Redesigning a nanobody against a nuclear transport factor 2 family protein

The target is a nuclear transport factor 2 family protein from Pseudomonadota: MQIQNHSDAVLIRTARAAQTAAIATGDFQAVASFWTEDITVRRALGQAVQGVKEALAALQPDDASVVPLVYQRETESVDVSADGLLAFEVGRWVGHPGEVQASPVIGGRYAAQWVKQDGRWRIRAEIFVALGKT

The starting binder is a nanobody, numbered sequentially along its chain: DVQLVESGGGSVQAGGSLRLSCAASGRTSSLNAVAWFRQAPGKEREFVVAIYLEDGSTSYADSVKGRFTISVDNAKDTVYLQMNSLKPEDTAVYYCAAYRRIEGQPFLRRYWGLGTQVTVSS

Predicted complex (target, then binder):
């Protein structure tokens, strides 16, 4: 249904924006609330992760002397399946040092599969590609 | 492999001025940014100001805008923080931080100085 797919696309854009805001404030409980329990991520800057615990850990570097990047993501398009249960999101992302207000140092594009579970959209899989250092 | 030494701290009355220095040594030719942070007793270390060495752009915390000015002397590998109109709330240990991009990666490595005490009495 055309109207339902448009509404679902708006809900997914809103959820992505909310997760992006949670990343910026370090609200990792809120960040995780947008993933399915079995989330998988193919990362631009590290090894793939499986599950919420690994996905959260990947937002922080192991070495305390390394400045963490804060990621910003912006949805470019969302395509919702005919049955309204799956969606394909494509967007762009940037990363910048979190403790100093600096221009983005890296960025690229991403794709994500969203699933509708119990009336809520959650991210099941993401793929990130770095396309340039800034 | 970068060492930072702060100086210029001390005690002043409210409304006074101080100038802090951060002298860098070691592998300084490729630093990306220098920043000042401060930490008051019982509080977390907080951002004060940064200067980005490629283009000279600066970023100030709202609490210090208009009162503090960061500058660089490249010939001496030294960064300065001019602090004017000081308030008791500015009392803290001030730390210099330097940032270098890790070769082949988009990450920054951070180096800390030892800090210099600033005390502003009312």
């Amino acid at each position: 249904m055309q109207i339902q797919n448009h509404s679902d696309a708006v809900l997914i854009r809103t959820a992505r924006a909310a997760q992006t805001a949670a990343i910026a404030t370090g609200d990792f409980q809120a960040v995780a609330s947008f993933w399915t329990e079995d989330i998988t991520v193919r990362r631009a800057l590290g090894q793939a992760v499986q599950g919420v615990k690994e996905a959260l850990a990947a937002l922080q570097p192991d070495d305390a002397s390394v400045v963490p990047l804060v990621y910003q993501r912006e949805t470019e398009s969302v395509d919702v399946s005919a049955d309204g249960l799956l969606a394909f999101e494509v967007g762009r992302w940037v990363g910048h040092p979190g403790e100093v207000q600096a221009s983005p140092v890296i960025g690229g594009r991403y794709a994500a599969q969203w699933v509708k579970q119990d009336g809520r959209w959650r991210i099941r899989a993401e793929i990130f590609v770095a396309l340039g250092k800034t | 492999d970068v060492q930072l030494v702060e100086s210029g701290g001390g005690s002043v009355q409210a409304g006074g001025s101080l100038r802090l220095s951060c002298a860098a040594s070691g592998r300084t030719s490729s630093l990306n940014a220098v920043a000042w942070f401060r930490q008051a007793p019982g509080k977390e270390r907080e951002f004060v100001v940064a200067i980005y060495l490629e283009d000279g752009s600066t970023s100030y915390a709202d609490s210090v805008k208009g009162r503090f000015t960061i500058s660089v002397d490249n010939a001496k590998d030294t960064v300065y923080l001019q602090m004017n109109s000081l308030k008791p709330e500015d009392t803290a240990v001030y730390y210099c931080a330097a940032y270098r991009r890790i070769e082949g990666q988009p990450f920054l490595r951070r180096y800390w100085g030892l800090g210099t005490q600033v005390t502003v009495s009312s």

All structures and binding effects here are computed, not measured.

What is the outcome of the binder substitutions Ala33Ile, Tyr52Arg, Ser57Asp and Arg101Leu? Initially, Ala33 and Ser57 make no stable contact, Tyr52 grazes target Val100 and Gln101, and Arg101 grazes target Val105. Predicted binding improves, and this mutant becomes the reference, the design to build on. The binder shifts: Ile33 meets target Pro97, Ala102 and Val105, while Leu101 meets target Leu69 and Ile106. Arg52 hydrogen-bonds to the target's Pro104 backbone, and Asp57 to its Ser103. Nonpolar burial and hydrogen bonding probably share the credit.

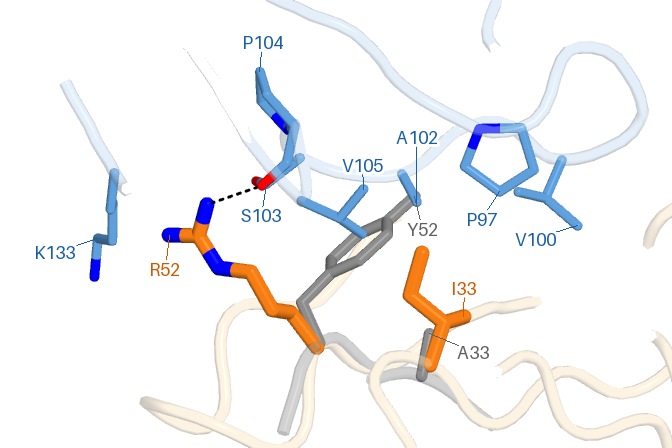
Tyr52Arg and Ala33Ile near target Pro97, Pro104 and Val105, with the old binder overlaid on the new pose (old side chains gray, new orange, target blue). Only one of the repeated predictions is pictured each time, with dashes for its possible hydrogen bonds; some don't hold up in repeat predictions, and the text doesn't count them.

How would you characterise Ile33Asn, Phe107Trp and Arg110Leu? Ile33 covers the target's Pro97 patch, Phe107 touches its Pro61, Val66 and Pro68, and Arg110 forms a salt bridge with its Glu99. Predicted binding is impaired. Asn33 gains a hydrogen bond and Trp107 reaches further, but these apparently cannot repay the lost nonpolar contact and charge pairing.

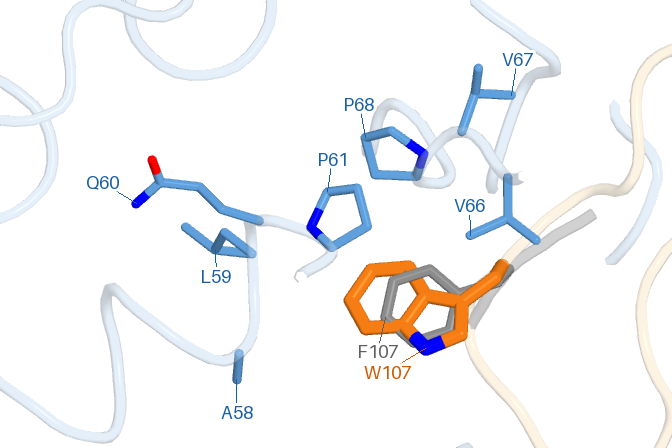
Phe107Trp near target Pro61, Val66 and Pro68.

Do Ile33Leu, Asp57Leu, Leu108Phe and Arg109Gln reduce affinity? Ile33 and Leu108 both touch target Pro97, while Asp57 and Arg109 hydrogen-bond to target Ser103 and Ser65, respectively. No, predicted affinity seems steady, and the reference stays. Phe108 adds contact with target His96 and Val105, but both serine bonds disappear, so gains and losses may cancel.

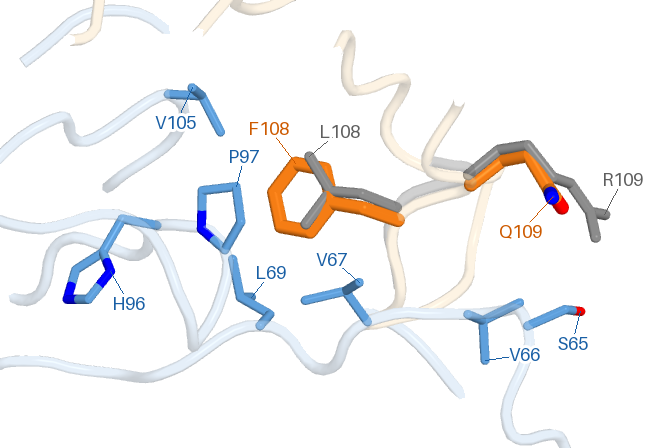
Leu108Phe and Arg109Gln near target Ser65, His96 and Val105.

True or false: Glu54Ser, Glu103Asp and Leu108Phe would cost some binding? Glu54 brushes target Lys133, Glu103 has no lasting partner, and Leu108 lies against target Leu69 and Pro97. False; predicted binding increases, and this becomes the reference. Ser54 hydrogen-bonds to the target's Thr134 backbone, Asp103 stays free, and Phe108 again reaches target His96 and Val105. The ring plausibly fills this patch better, though its contribution is not isolated.

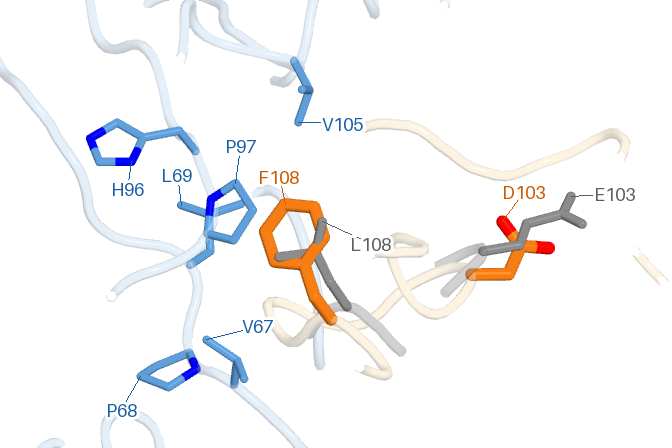
Leu108Phe and Glu103Asp, with target Leu69, His96 and Pro97.

What do Ser54Thr, Pro106Val, Phe108Tyr and Arg110Met do to binding? The original residues hydrogen-bond to the target backbone, at Thr134, Leu69, Val67 and Ala64/Ser65 respectively, and Arg110 pairs with target Glu99. They greatly impair predicted binding. The mutant cannot be placed reliably, so contacts offer no explanation, although methionine cannot form a salt bridge.

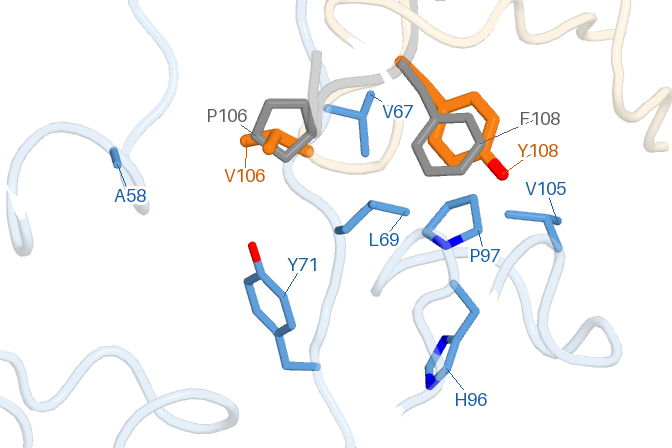
Phe108Tyr and Pro106Val, with target Val67, Leu69 and His96.

Would Arg52His, Tyr99Trp and Phe108Tyr make the binder behave differently from the reference? Arg52 bonds to the target's Pro104 backbone, Tyr99 bonds to its Glu99, and Phe108 touches its His96. Yes, it is predicted to bind far more weakly. Trp99 keeps its partners, but His52 bonds to target Ser103 instead, Ser54 loses its bond, and Tyr108 leaves target His96. The shorter side chain at 52, or a hydroxyl in largely nonpolar surroundings at 108, may be responsible.

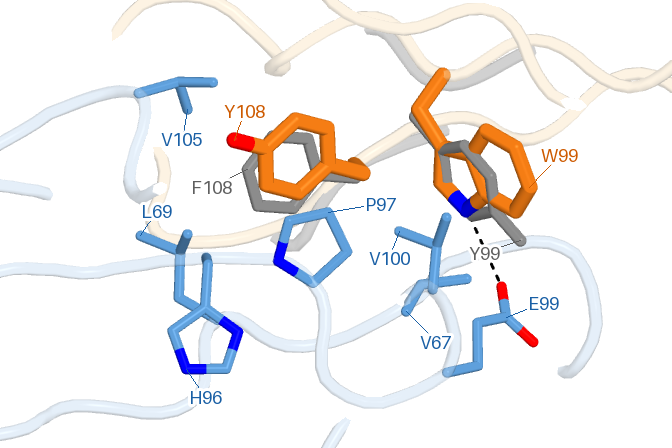
Phe108Tyr and Tyr99Trp near target His96, Pro97 and Glu99.

What results from Arg52Tyr, Asp57Ser, Thr58Ala and Leu101Arg? Arg52 and Asp57 hold the target around Ser103, Thr58 has no regular partner, and Leu101 touches target Ile106. A large reduction in binding is predicted. Tyr52 remains engaged, but the hydrogen bonds from binder positions 54 and 57 vanish. Arg101 only skims target Leu45 and Ile106, probably poor company for a charge.

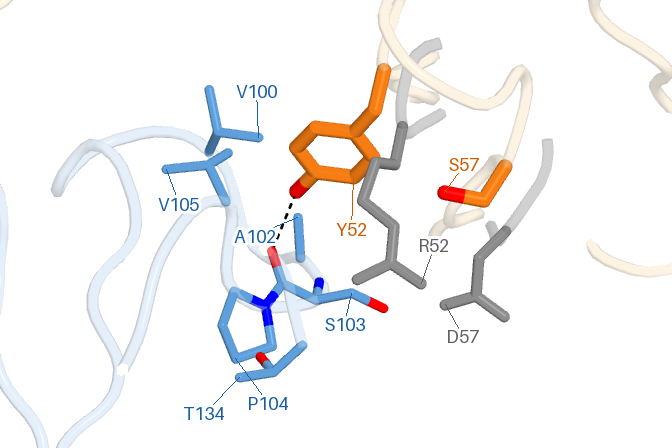
Arg52Tyr and Asp57Ser near target Ser103, Pro104 and Val105.

How would you describe binding after Asn32Ser, Leu101His, Ile102Pro and Phe107Ala? Asn32 touches target Val105, Leu101 touches target Ile106, and Ile102 and Phe107 share target Val66. Predicted binding is severely impaired. His101 stays in contact, but Pro102 disengages, and Ser32 and Ala107 hardly reach the target. Stripping nonpolar bulk from the binder's CDR3 loop is a likely cause.

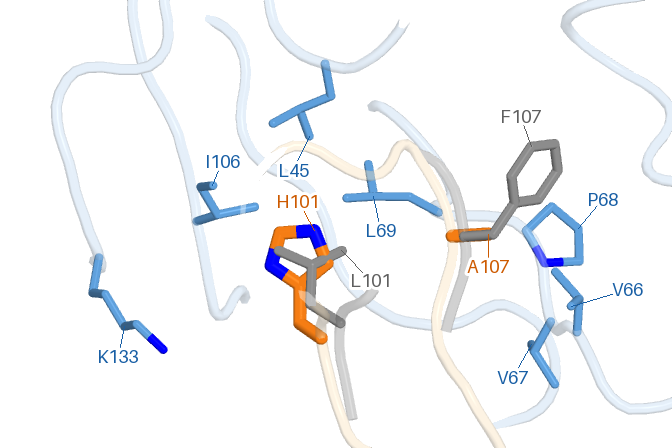
Phe107Ala and Leu101His near target Val66, Pro68 and Ile106.

Do Asn32Asp, Thr58Ala, Ile102Leu and Arg109Lys lower affinity? Asn32 and Ile102 rest on target Val105 and Val66, respectively, Thr58 is unengaged, and Arg109 now only brushes target Ser65 and Val66. No, computed affinity holds about level, and the reference stays. Asp32 forms a salt bridge with target Lys133, and Lys109 bonds to target Ser65. Competition from water, or Leu102's looser fit, may offset these additions.

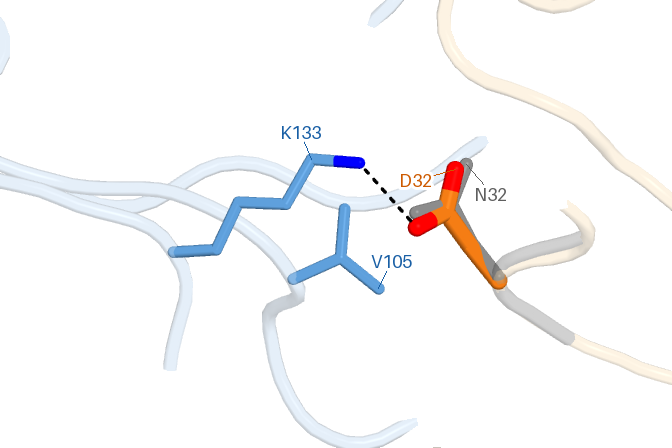
Asn32Asp near target Val105 and Lys133.

True or false: Leu101Tyr, Phe108Leu and Arg110Tyr would sacrifice binding? Leu101 meets target Ile106, Phe108 covers the target's His96 patch, and Arg110 pairs with target Glu99. True, much predicted binding is lost. Tyr101 spreads over more surface, but Leu108 misses target His96, Tyr110 lacks the salt bridge, and the binder's framework residues Phe37 and Phe47 release target Val100. Earlier designs tolerate Leu108, which casts suspicion on the missing arginine.

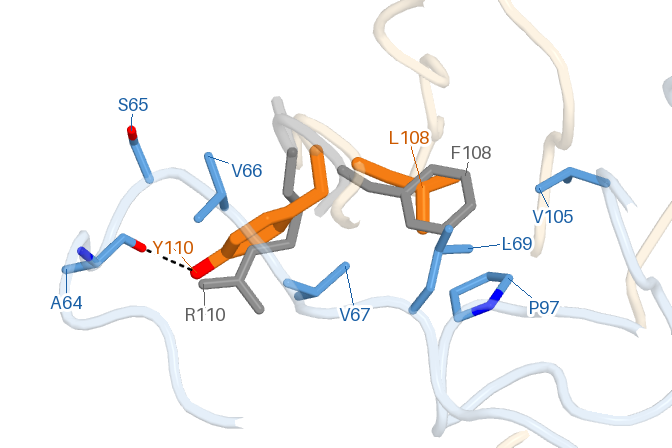
Phe108Leu and Arg110Tyr near target Ala64, Val67 and Pro97.

What effect do Asn32Asp, Ile33Leu, Val34Met and Asp57Ser have? Asn32 and Ile33 touch target Val105, Val34 makes no consistent contact, and Asp57 bonds to target Ser103. They leave predicted binding essentially unchanged and are not kept. Leu33 still covers target Val105, Met34 stays uninvolved, and Asp32 again pairs with target Lys133, perhaps compensating for the bond lost with Asp57.

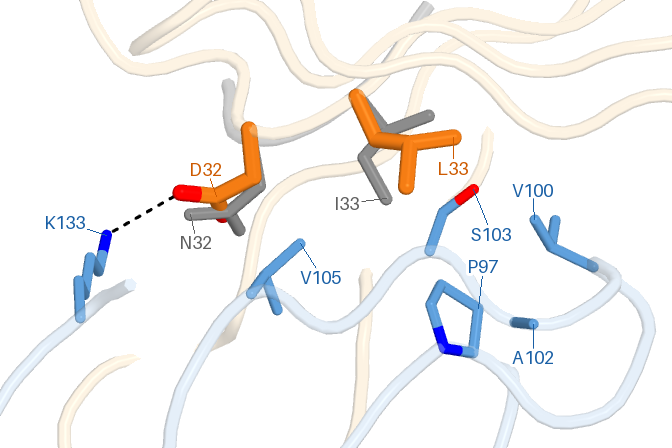
Ile33Leu and Asn32Asp near target Val105 and Lys133.

Would a mutant with Ser59Gln, Ile102Tyr and Pro106Trp bind any differently? Ser59 bonds to the target's Gln101 backbone, Ile102 touches its Val66, and Pro106 sits against its Leu45. Yes, far more weakly in the prediction. The binder shifts, Gln59 lacks the hydrogen bond, Tyr102 finds no stable partner, and Trp106 meets target Arg43, Ala58 and Leu59. The larger side chains may not fit the previous arrangement.

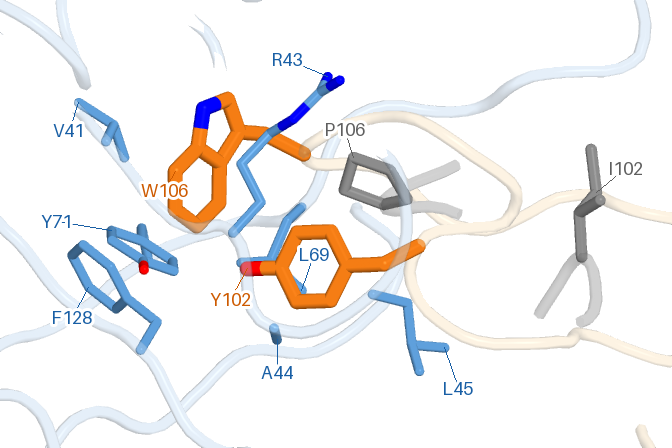
Pro106Trp and Ile102Tyr, with target Arg43, Leu45 and Leu69.

What comes of Asn32Asp, Ile33Leu, Ser54Glu and Phe107Arg? Asn32 and Ile33 share target Val105, Ser54 bonds to target Thr134, and Phe107 lies against target Gln60, Pro61, Val66 and Pro68. Predicted binding drops sharply. Glu54 and Arg107 form salt bridges with target Lys133 and Asp62, respectively, but most of the ring's contacts go. Since the first two substitutions are tolerated elsewhere and Glu54 occurs in earlier references, losing Phe107 is the likeliest cause.

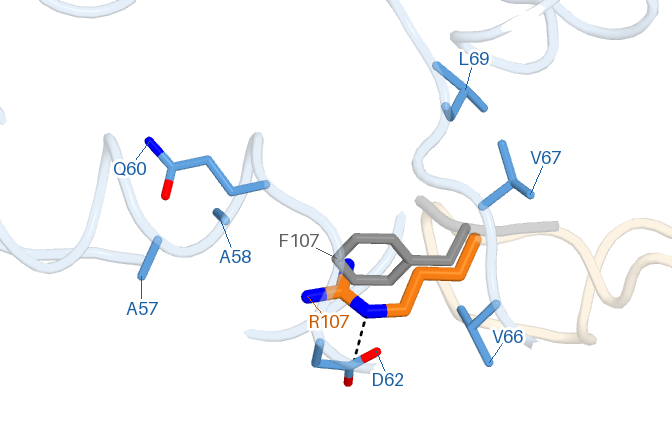
Phe107Arg near target Gln60, Asp62 and Val66.

How would you judge Ile33Thr, Tyr99Asn, Gly104Ser and Phe108Asp? Ile33, Tyr99 and Phe108 all touch target Pro97, while Gly104 shares a backbone hydrogen bond with target Gly46. Predicted binding is greatly impaired. No dependable structure of the complex emerges, so it is only an inference that small polar residues dismantle a nonpolar core.

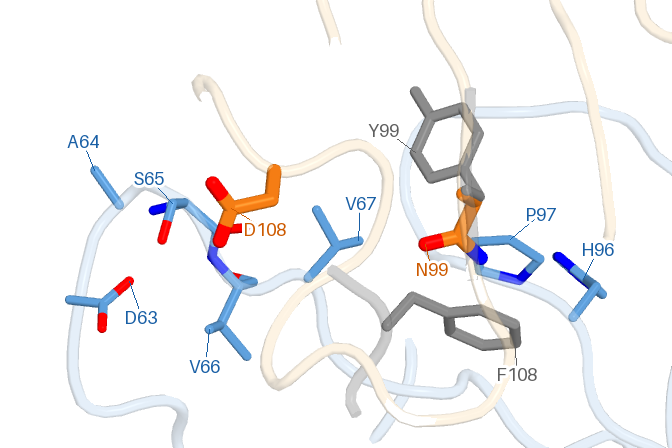
Phe108Asp and Tyr99Asn overlaid on the reference pose, with target Val67, His96 and Pro97.

Do Gly104Tyr, Gln105Gly, Phe107Tyr and Phe108Leu weaken affinity? Gly104 bonds to target Gly46, which Gln105 grazes, while Phe107 and Phe108 cover the target's Val66 and His96 patches. Yes, predicted affinity falls steeply. Tyr107 keeps similar contacts, but Tyr104 loses the backbone bond, Leu108 covers less surface, and Pro106 leaves target Leu45. Relocating the glycine may distort the loop.

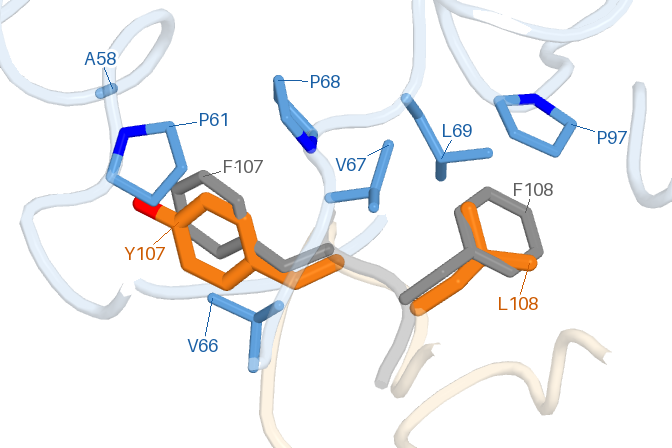
Phe107Tyr and Phe108Leu near target Pro61, Val66 and Pro97.

The best design carries Ala33Ile, Tyr52Arg, Glu54Ser, Ser57Asp, Arg101Leu, Glu103Asp and Leu108Phe. It is predicted to bind far better than the start, with moderate confidence in the modelled interface: DVQLVESGGGSVQAGGSLRLSCAASGRTSSLNIVAWFRQAPGKEREFVVAIRLSDGDTSYADSVKGRFTISVDNAKDTVYLQMNSLKPEDTAVYYCAAYRLIDGQPFFRRYWGLGTQVTVSS

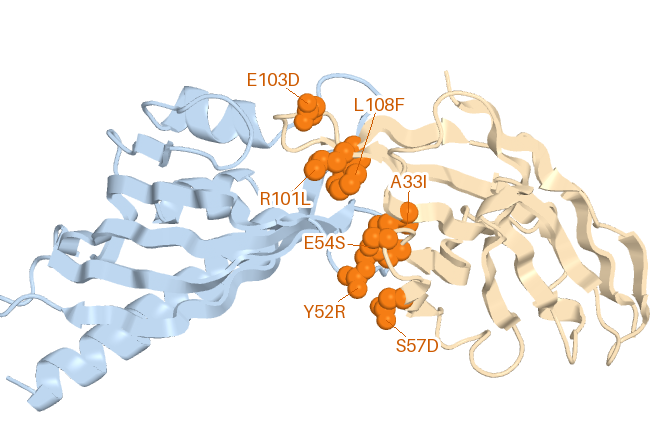
The final complex, with the target pale blue, the binder pale orange and substituted side chains as orange spheres.

The predictions favor a nonpolar core on the binder: Phe107 against target Pro61, Val66 and Pro68, and Phe108 and Tyr99 around target Pro97. Isoleucine or leucine at 33 covers target Val105, and Leu101 covers target Ile106. Around this core, they favor Arg110 opposite target Glu99, hydrogen bonds from Arg52, Ser54, Asp57 and Ser59, and compact Gly104 and Pro106 pairing with the target backbone.

Because the substitutions come in groups, these individual preferences remain inferences. Binder positions 32 and 109 appear tolerant of similar residues, and extra salt bridges bring no clear predicted gain. The predictions disfavor mutants that replace Arg110 or Phe107, put polar groups at 108, or add bulk at 104 or 106.